# Recognition of a bacterial antibiotic biosynthesis monooxygenase by an antibody Fv

The target is a bacterial antibiotic biosynthesis monooxygenase.

Target sequence: MIEAVSKLFAKEDKIEDLISVFKEMVEPTKKEKGYILYEMYQDKDNPSVLIVLEQWESKEDFDAHCSSEHFYRIVPQMLACMDKESEVNICHRVA

Starting Fv, with residues marked VH or VL and numbered sequentially along each chain: VH: QVQLVQSGAEVKKPGASVKVSCKASGYNIELYAMNWMRQAPGQGLEWMGWILKLEDATTYADKFQGRVTFTLDTSISTAYMELSRLRSDDTAVYYCARALNFGLFPIPAKWGQGTLVTVSS VL: DVVMTQSPLSLPVTLGQPASISCRSSQSVLHSGGVNFLHWYLQKPGQSPQLLIYLASLLYWGVPDRFSGSGSGTDFTLKISRVEAEDVGVYYCMQSLHEPYTFGQGTKLEIK

Here is the predicted structure of the unmutated complex.
């Protein structure tokens, strides 16, 4: 199982655009082999900070997501809404 | 702060090998492809290939196949490029460059400072 | 291999003047997902290359917005709206759709 947490930093005038573009990623992602979880949350105190939580059954399934047609189409649109590079951590649940 | 710091300049004789290091900080080296390029003196840029631990994948440009090896030591966050059977036309500055985004994302974005390798007889 | 051809190879410019660099690929670099895997780099004297524009038209973080990119398929253009002294160096286009990834031969921008 792969669990990943990503912190995204939206441009202040592009927050809603980033959320909208991410929503376009959700439906094709749910159809992928090994999909378990793919959700975005917004920091209540800093609306320009968005957190993506994802879970995949295997490393191979996560790798396939990161090289999928929809990933290559949509991620560039997300990057254009961002103020700087995201922070990505591969995690495992400890509680 | 993402940083890539490369090993120092090297002088080699023809037929030898060289191993250039690229120490990464500020990100998880396993998640992003590490590209290698070179630039002969006064010349343009040439892509040599990439390594991505996330996919257990390595690609070498055909020109270097059989002479170049990319490795990672994730315990010290360091990528390596080893080029064997050196020739005088391998004299170049060698660059590592991390991809713009995680996964296989074929856009070199964060570059090391370069390592001059001089091959002379 | 995909050949990337830049024009001009030498570009003398007066400070504050616009500049334009052309890049042509021998094969399309348009991905089936609708993006062009064509990127622009600046190598300032004595420095490593730095990314300016990625995917034909997207400005890399921290790059001034006087830089812009356009084009699709096989024909691409980098524009500088007003050249400044720090823009001196060699500009490269690069494609990353077809292996091996290939660079253009470079365009040296100089101040007249």
């Amino acid at each position: 199982m792969i669990e990943a947490v990503s912190k995204l930093f939206a441009k202040e005038d592009k927050i809603e655009d980033l959320i909208s573009v991410f929503k376009e990623m959700v439906e094709p992602t749910k159809k992928e082999k090994g999909y378990i979880l793919y959700e975005m949350y917004q920091d209540k105190d800093n609306p320009s900070v968005l957190i993506v939580l994802e879970q995949w059954e295997s490393k191979e399934d996560f790798d396939a997501h990161c090289s999928s047609e929809h990933f290559y189409r949509i991620v560039p649109q997300m990057l254009a809404c961002m103020d700087k590079e995201s922070e990505v951590n591969i995690c495992h649940r400890v509680a | 702060q993402v940083q890539l710091v490369q090993s120092g300049a090297e002088v080699k004789k023809p037929g030898a090998s060289v191993k250039v290091s690229c120490k990464a900080s500020g990100y998880n080296i396993e998640l992003y492809a590490m590209n290698w390029m070179r630039q002969a003196p006064g010349q343009g840029l040439e892509w040599m290939g990439w390594i991505l631990k996330l996919e257990d994948a390595t690609t070498y440009a055909d020109k270097f196949q059989g002479r170049v090896t990319f490795t990672l030591d994730t315990s010290i966050s360091t990528a390596y490029m080893e080029l064997s059977r050196l020739r005088s036309d391998d004299t170049a500055v060698y660059y590592c460059a991390r991809a713009l985004n995680f996964g296989l994302f074929p856009i070199p974005a964060k570059w090391g400072q370069g390592t001059l390798v001089t091959v002379s007889s | 291999d995909v050949v990337m051809t830049q024009s001009p190879l030498s570009l003398p410019v007066t400070l504050g003047q616009p500049a334009s660099i052309s890049c042509r690929s021998s094969q399309s670099v348009l991905h089936s997902g609708g993006v062009n895997f064509l990127h622009w780099y600046l190598q300032k004297p004595g420095q490593s290359p730095q990314l300016l524009i990625y995917l034909a038209s997207l400005l890399y973080w921290g790059v001034p917005d006087r830089f812009s990119g356009s084009g699709s398929g096989t024909d691409f253009t980098l524009k500088i709206s007003r050249v400044e002294a720090e823009d001196v160096g060699v500009y490269y286009c690069m494609q990353s759709l077809h292996e091996p990834y290939t660079f253009g031969q470079g365009t040296k921008l100089e101040i007249k």

Every structure and outcome described here is a computed prediction, not an experimental result.

## Aromatic residues of CDR-H3 and CDR-L2

Trial 1. When VH F102W is applied to the starting Fv, predicted binding stays about the same. The phenylalanine, in CDR-H3, rests against F62 and V88 of the target, and the tryptophan meets the same pair, while VH F105 loses its contact with target Y72. The larger ring finds no new partner, which may be why it brings no advantage. The starting Fv remains the working design, the one on which the next replacement is made.

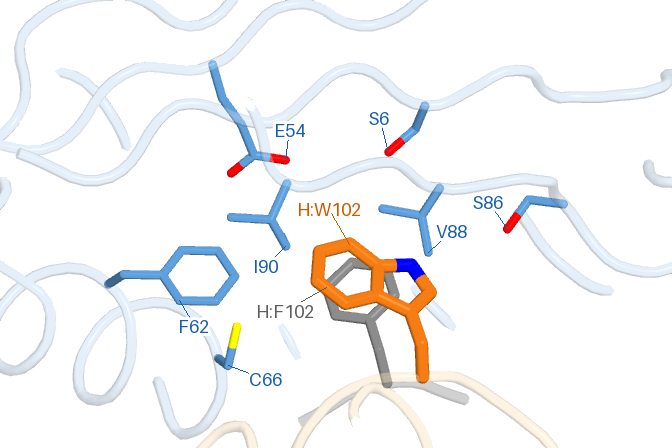
VH F102W beside target F62, C66, V88 and I90, with the old side chain in gray, the new one in orange and target residues in blue. Throughout, dashed lines are the polar contacts of just the one model drawn; the description keeps to bonds found in a majority of the models.

Trial 2. Against the target, the VL W61M form is predicted to perform worse than the working design. This CDR-L2 tryptophan lies across target L79 and the loop from M82 to E85, and forms a hydrogen bond with the backbone of M82. Methionine keeps only the contact with K84. VL Y54 also parts from target L79, and new CDR-H3 contacts with target S67, P76 and L79 do not compensate. A slender, flexible side chain probably cannot match the broad face and NH donor of an indole. The tryptophan stays.

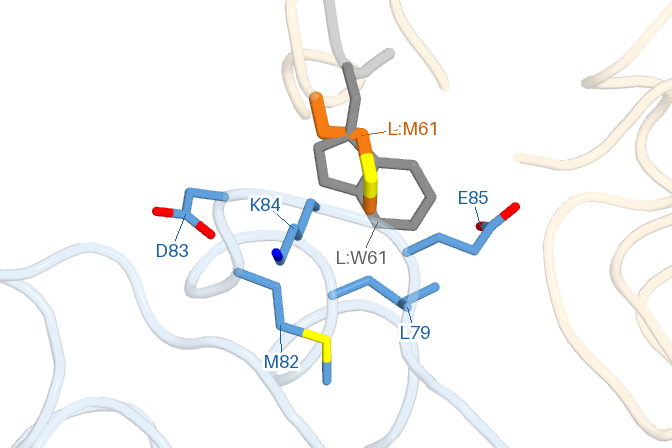
VL W61M beside target L79, M82, D83, K84 and E85.

## CDR-H2 and CDR-H1, between helix and strand

Trial 3. Swapping in VH L54W is expected to make the Fv a stronger binder. The CDR-H2 leucine touches target F62 and makes a backbone hydrogen bond to target K59. Tryptophan keeps both interactions, adds packing against K59 and I90, and forms a hydrogen bond with D63, all on the target. Nearby, VH E55 gains a salt bridge to target K59 and VH L104 reaches target S67, although VH L31 leaves target V88. The indole seems suited to this site because it spans helix and strand while offering a polar group. VH W54 enters the working design.

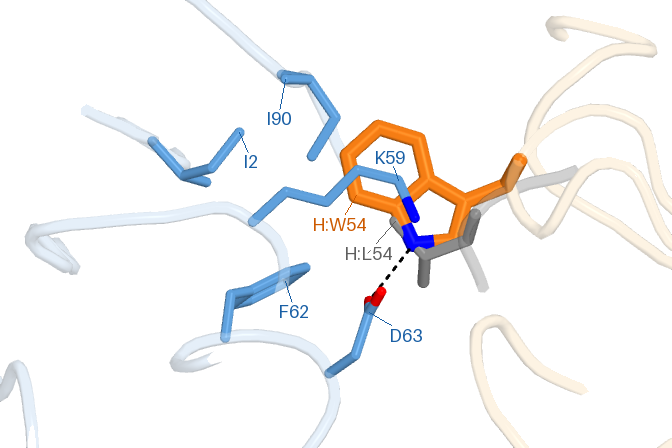
VH L54W among target I2, K59, F62, D63 and I90.

Trial 4. With VH Y32T in place, modelled binding is essentially unchanged. The CDR-H1 tyrosine only grazes target S86 and V88, and the shorter threonine makes no lasting contact. Elsewhere, VH L104 meets target F71, and VL L58 meets target L79 and A80. Either the ring contributes little in this pose or those gains offset its removal. The replacement is not carried forward.

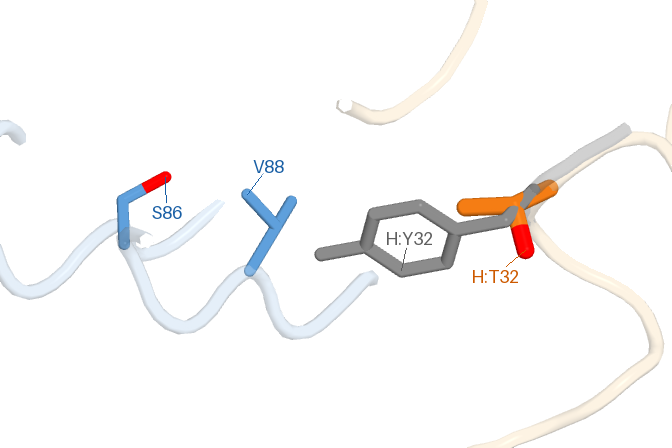
VH Y32T near target S86 and V88.

## The helical surface from S67 to L79

Trial 5. The VL Y54D form performs far worse than the working design in the prediction. This framework tyrosine leans on target L79, whereas aspartate has no steady partner on the target. The loss of that contact alone seems too small for so large an effect. A plausible additional cost is a carboxylate beside a nonpolar surface, where it could be partly stripped of water with no charge to pair with. The tyrosine is retained.

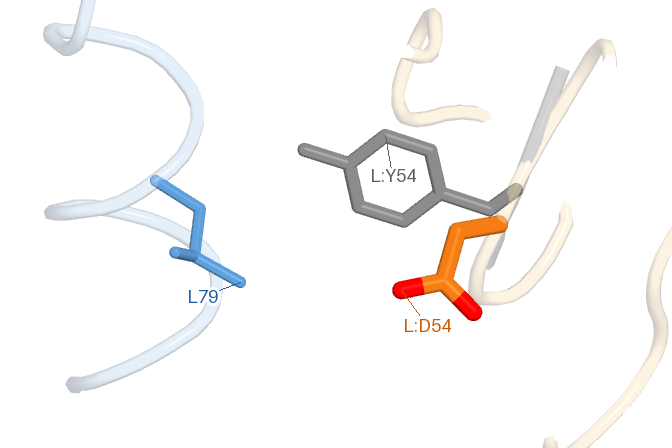
VL Y54D next to target L79.

Trial 6. Swapping in VH L104I leaves an about equally good predicted binder. Leucine at this CDR-H3 position touches target S67; isoleucine instead touches target Y72 and V75, and VL L58 picks up target A80. The two isomers differ in where they branch, and here they appear to trade one modest patch of packing for another. The working design keeps leucine.

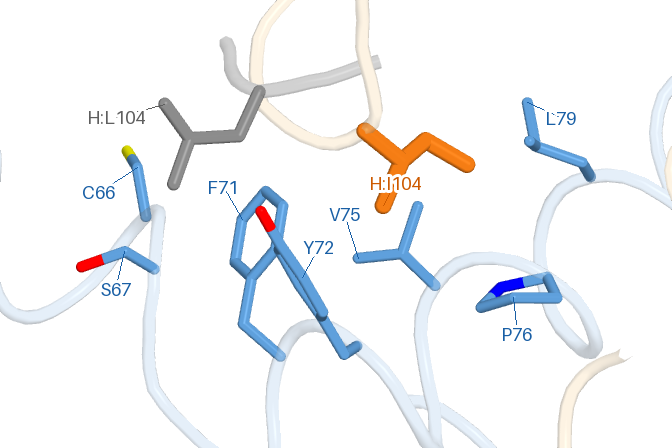
VH L104I with target S67, F71, Y72, V75 and their neighbours.

Trial 7. When VL Y54I is applied, binding is expected to hold at about the same level. Isoleucine only brushes target L79, against which the tyrosine packs. Set beside trial 5, this suggests that neither the aromatic ring nor close packing is essential, and that the trouble with aspartate lies in its charge or its lack of nonpolar bulk. VL Y54 remains.

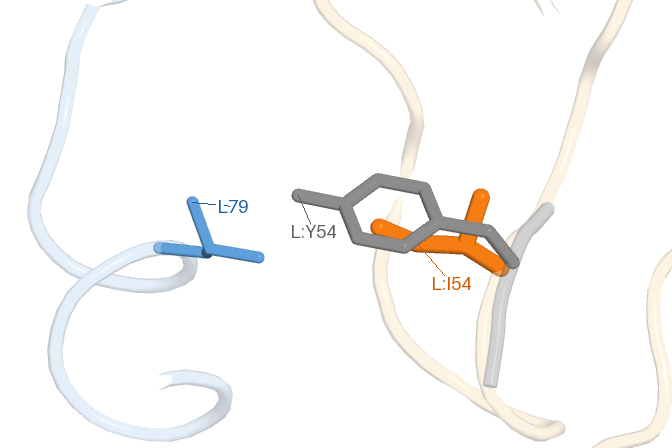
VL Y54I next to target L79.

## CDR-H1 at the strand, CDR-L1 at the helix

Trial 8. Against the target, the VH L31D form is predicted to outperform the working design. The CDR-H1 leucine touches target I90, while the aspartate has no steady contact in this model. The larger change is in CDR-H3, where VH F102 leaves target F62 and settles against target F71, Y72 and V75; meanwhile VL V35 loses target P76. The gain may come from this new seating of the phenylalanine, or from having a polar residue at a partly exposed site, but the local contacts do not explain it. VH D31 is carried forward.

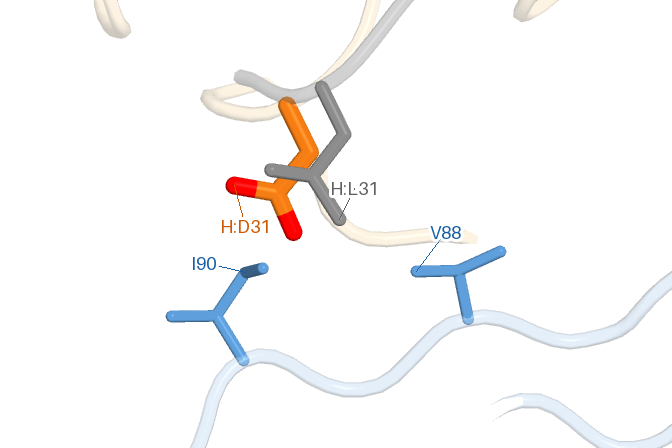
VH L31D near target V88 and I90.

Trial 9. Swapping in VL G34L yields a stronger predicted binder. Glycine, having no side chain, gives this CDR-L1 position no steady hold on the target. Leucine reaches target E69, Y72 and R73, which lie together on one side of a helix. It probably covers the tyrosine ring and the aliphatic stems of the two charged residues. The improvement comes even though the salt bridge between VH E55 and target K59 is lost. VL L34 joins the working design.

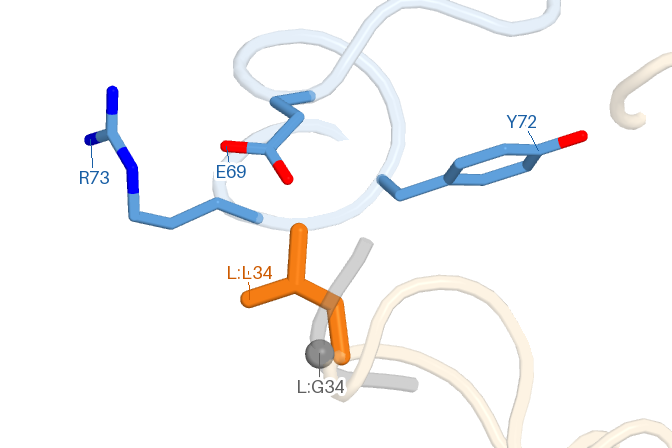
VL G34L facing target E69, Y72 and R73.

## The middle of CDR-H3

Trial 10. When VH F102W is applied to this working design, binding is expected to weaken. The phenylalanine now sits among target F71, Y72, V75, P76 and L79. Tryptophan gives up that whole patch and touches only target F62. VL W61 also loses its packing against target M82, and the return of the VH E55 salt bridge and a contact between VL L55 and target P76 do not make up the difference. The same replacement is neutral in trial 1, where both rings have the same partners; the helical site apparently accommodates the smaller ring better. Phenylalanine stays.

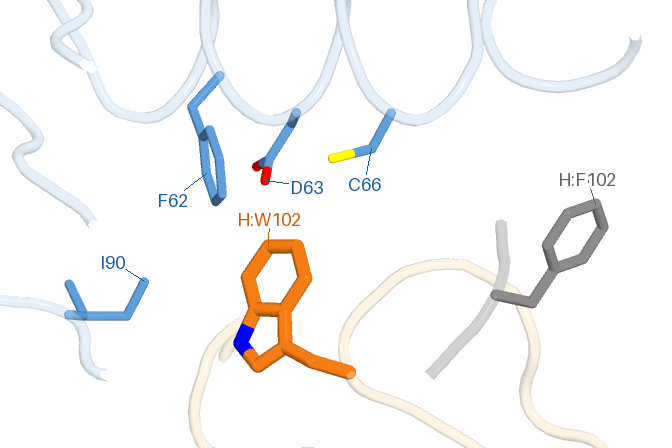
VH F102W with target F62, D63, C66 and I90, the old binder laid onto the new pose.

Trial 11. The VH N101I form falls below the working design in predicted binding. Asparagine lies against target V88, whereas isoleucine makes only a glancing contact with target L79. Its neighbour VH F102 leaves target F71, Y72 and V75 for F62. As in trial 10, VH E55 pairs with target K59 and VL L55 meets target P76, without rescuing the result. The asparagine may help hold the loop in the shape that seats VH F102, and it is kept.

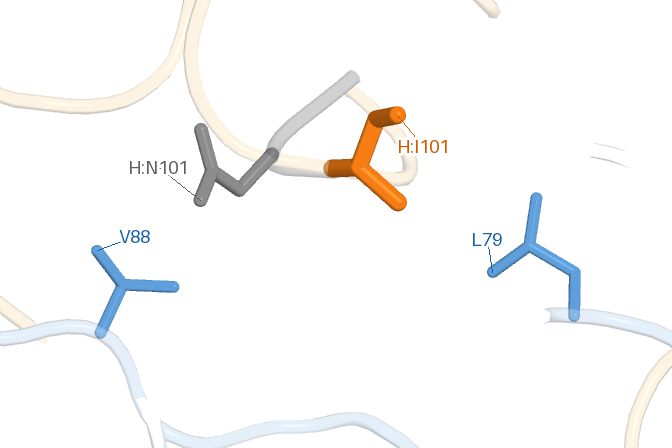
VH N101I with target L79 and V88.

## Around target Y72

Trial 12. Swapping in VL L34E is predicted to leave the Fv about as good a binder as before. Glutamate preserves the leucine's packing against target Y72 and R73, but contact with target E69 becomes a close approach of like charges. Its methylene groups may do much of the leucine's work, and the positive charge of R73 may soften the repulsion. Leucine remains in the working design.

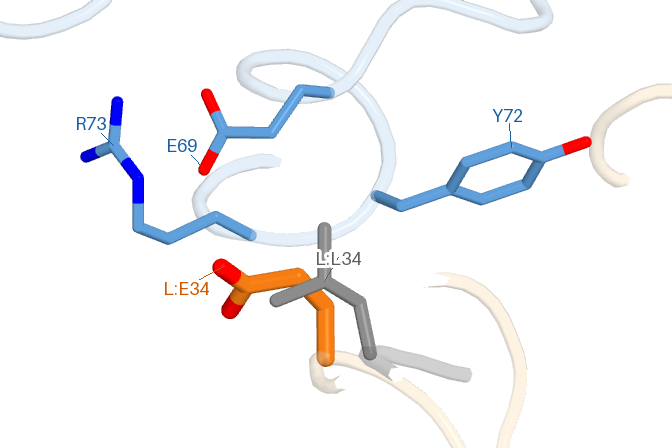
VL L34E facing target E69, Y72 and R73.

Trial 13. With VL S32T applied, computed binding shows no real change. Serine and threonine at this CDR-L1 position both skim target Y72. The added methyl group seems to find nothing further to cover, and serine is retained.

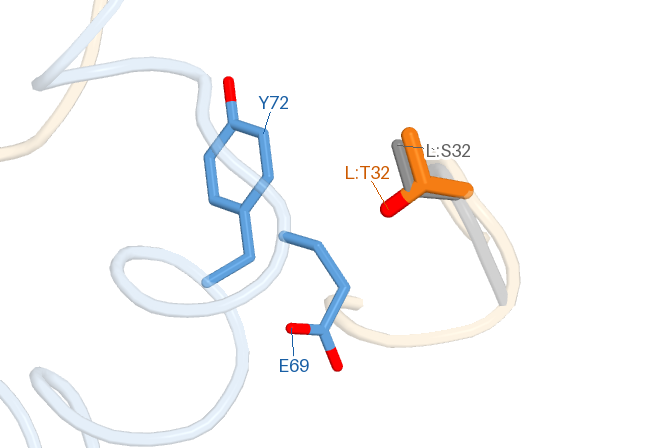
VL S32T near target E69 and Y72.

Trial 14. Against the target, the VH F105Y form is modelled on a par with the working design. This CDR-H3 phenylalanine packs against target F71 and Y72 in the starting Fv, but by now has only slight contact with Y72, as does the tyrosine. The hydroxyl gains no partner on the target, which fits the neutral result. The replacement is set aside.

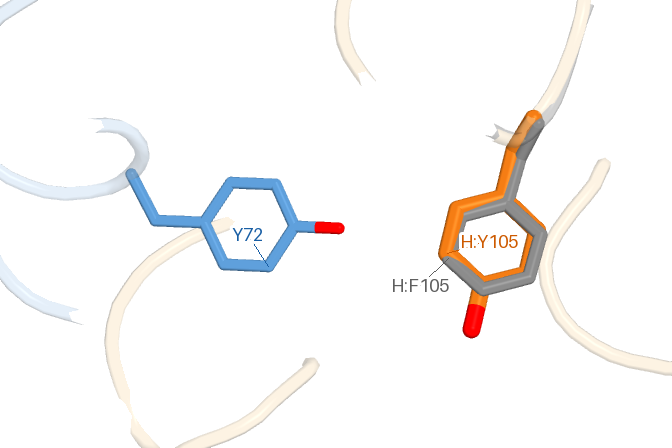
VH F105Y beside target Y72.

Trial 15. Swapping in VL L34F gives a binder of about equal predicted strength. Phenylalanine keeps the contacts with target E69 and R73 but not with Y72, and VH E55 regains its salt bridge to target K59. Leucine, glutamate and phenylalanine thus perform alike, suggesting that reaching the helix matters more here than the exact chemistry. VL L34 stays.

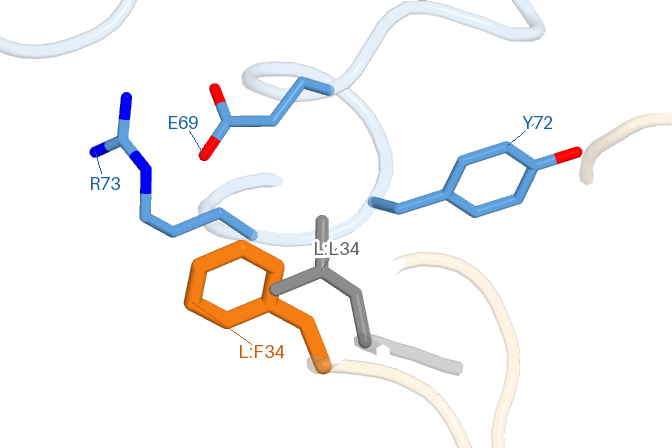
VL L34F facing target E69, Y72 and R73.

## Around target D63

Trial 16. When VH E55Y is applied, predicted affinity remains much as it is. The CDR-H2 glutamate packs against target K59 and makes a backbone hydrogen bond to it, but also sits near the like charge of target D63. Tyrosine removes that repulsion and packs against D63, while giving up the K59 contacts; VL W61 also loses its packing with target M82. Gains and losses plausibly cancel, and glutamate is kept.

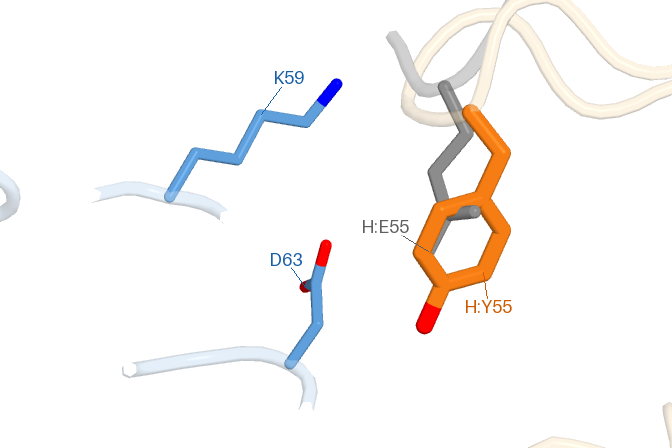
VH E55Y with target K59 and D63, the old binder laid onto the new pose.

Trial 17. The VH L104Y form is expected to perform about as well as the working design. Leucine now lies against target D63 and S67, and tyrosine has the same partners. The salt bridge from VH E55 to target K59 returns, while VL W61 no longer packs against target M82. The larger side chain appears to fit without adding anything decisive, and it is not adopted.

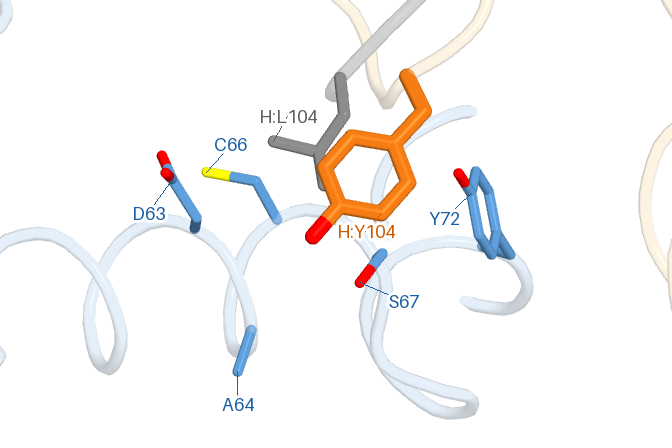
VH L104Y with target D63, A64, C66, S67 and Y72.

Trial 18. Swapping in VH L104F leaves the Fv an equally good binder in the model. Phenylalanine, like leucine, contacts target D63 and S67. Together with the tyrosine variant, this suggests that neither a ring nor a hydroxyl is rewarded on this polar stretch of helix. Leucine is retained.

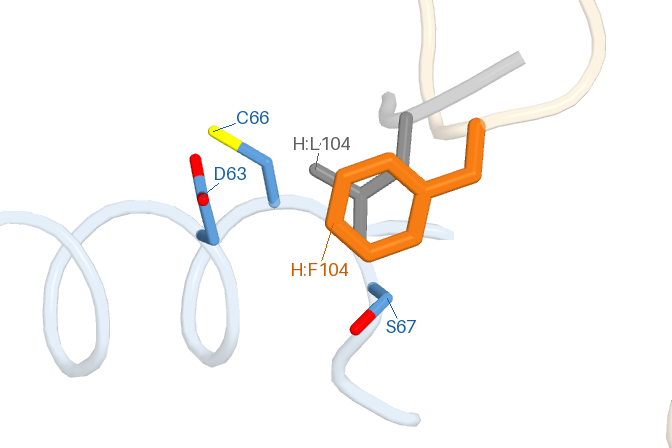
VH L104F with target D63, C66 and S67.

## The interface as a whole

The best design of the series is the working design reached in trial 9, carrying VH L31D + VH L54W + VL G34L. It is predicted to bind far better than the starting Fv, and its interface is modelled with confidence.

Its sequence: VH: QVQLVQSGAEVKKPGASVKVSCKASGYNIEDYAMNWMRQAPGQGLEWMGWILKWEDATTYADKFQGRVTFTLDTSISTAYMELSRLRSDDTAVYYCARALNFGLFPIPAKWGQGTLVTVSS VL: DVVMTQSPLSLPVTLGQPASISCRSSQSVLHSGLVNFLHWYLQKPGQSPQLLIYLASLLYWGVPDRFSGSGSGTDFTLKISRVEAEDVGVYYCMQSLHEPYTFGQGTKLEIK

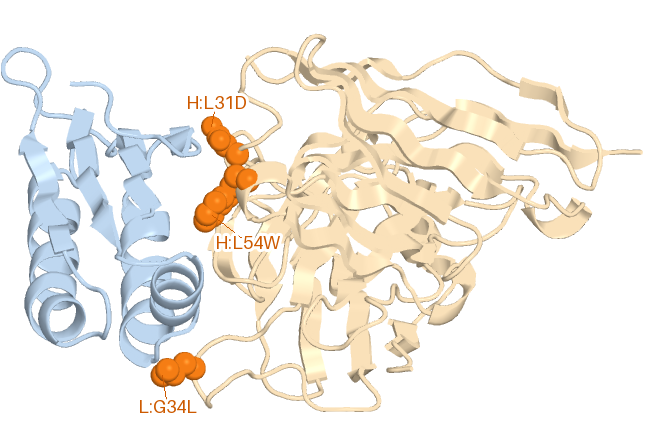
The whole final complex, with the target in pale blue, the binder in pale orange and the side chains that differ from the start as orange spheres.

In this complex, CDR-H1 lies along the target strand. VH D31, without a steady partner when first introduced, forms hydrogen bonds with target N89 and the backbone of target I90. VH Y32 bonds to the backbone of target S86 and V88, so its earlier tolerance of threonine may no longer apply. Target E85 makes a salt bridge with VH R98 and touches VH L100, though no trial tests either position.

The predictions favor an interface carried by three aromatic side chains: tryptophan at VH 54 against target I2, F62 and I90; phenylalanine at VH 102 on the helical patch from target F71 to L79; and tryptophan at VL 61 across the target loop from M82 to E85. Around them, they favor aspartate over leucine at VH 31, asparagine over isoleucine at VH 101, and a side chain at VL 34 long enough to reach the helix at target R73. VH 55, VH 104, VH 105 and VL 32 accept the replacements tried without a clear gain.

The predictions disfavor methionine in place of the indole at VL 61, glycine at VL 34, and CDR-H3 replacements that draw VH 102 away from its helical patch. They weigh most heavily against aspartate at VL 54, where tyrosine or isoleucine better suits the nonpolar surface of target L79.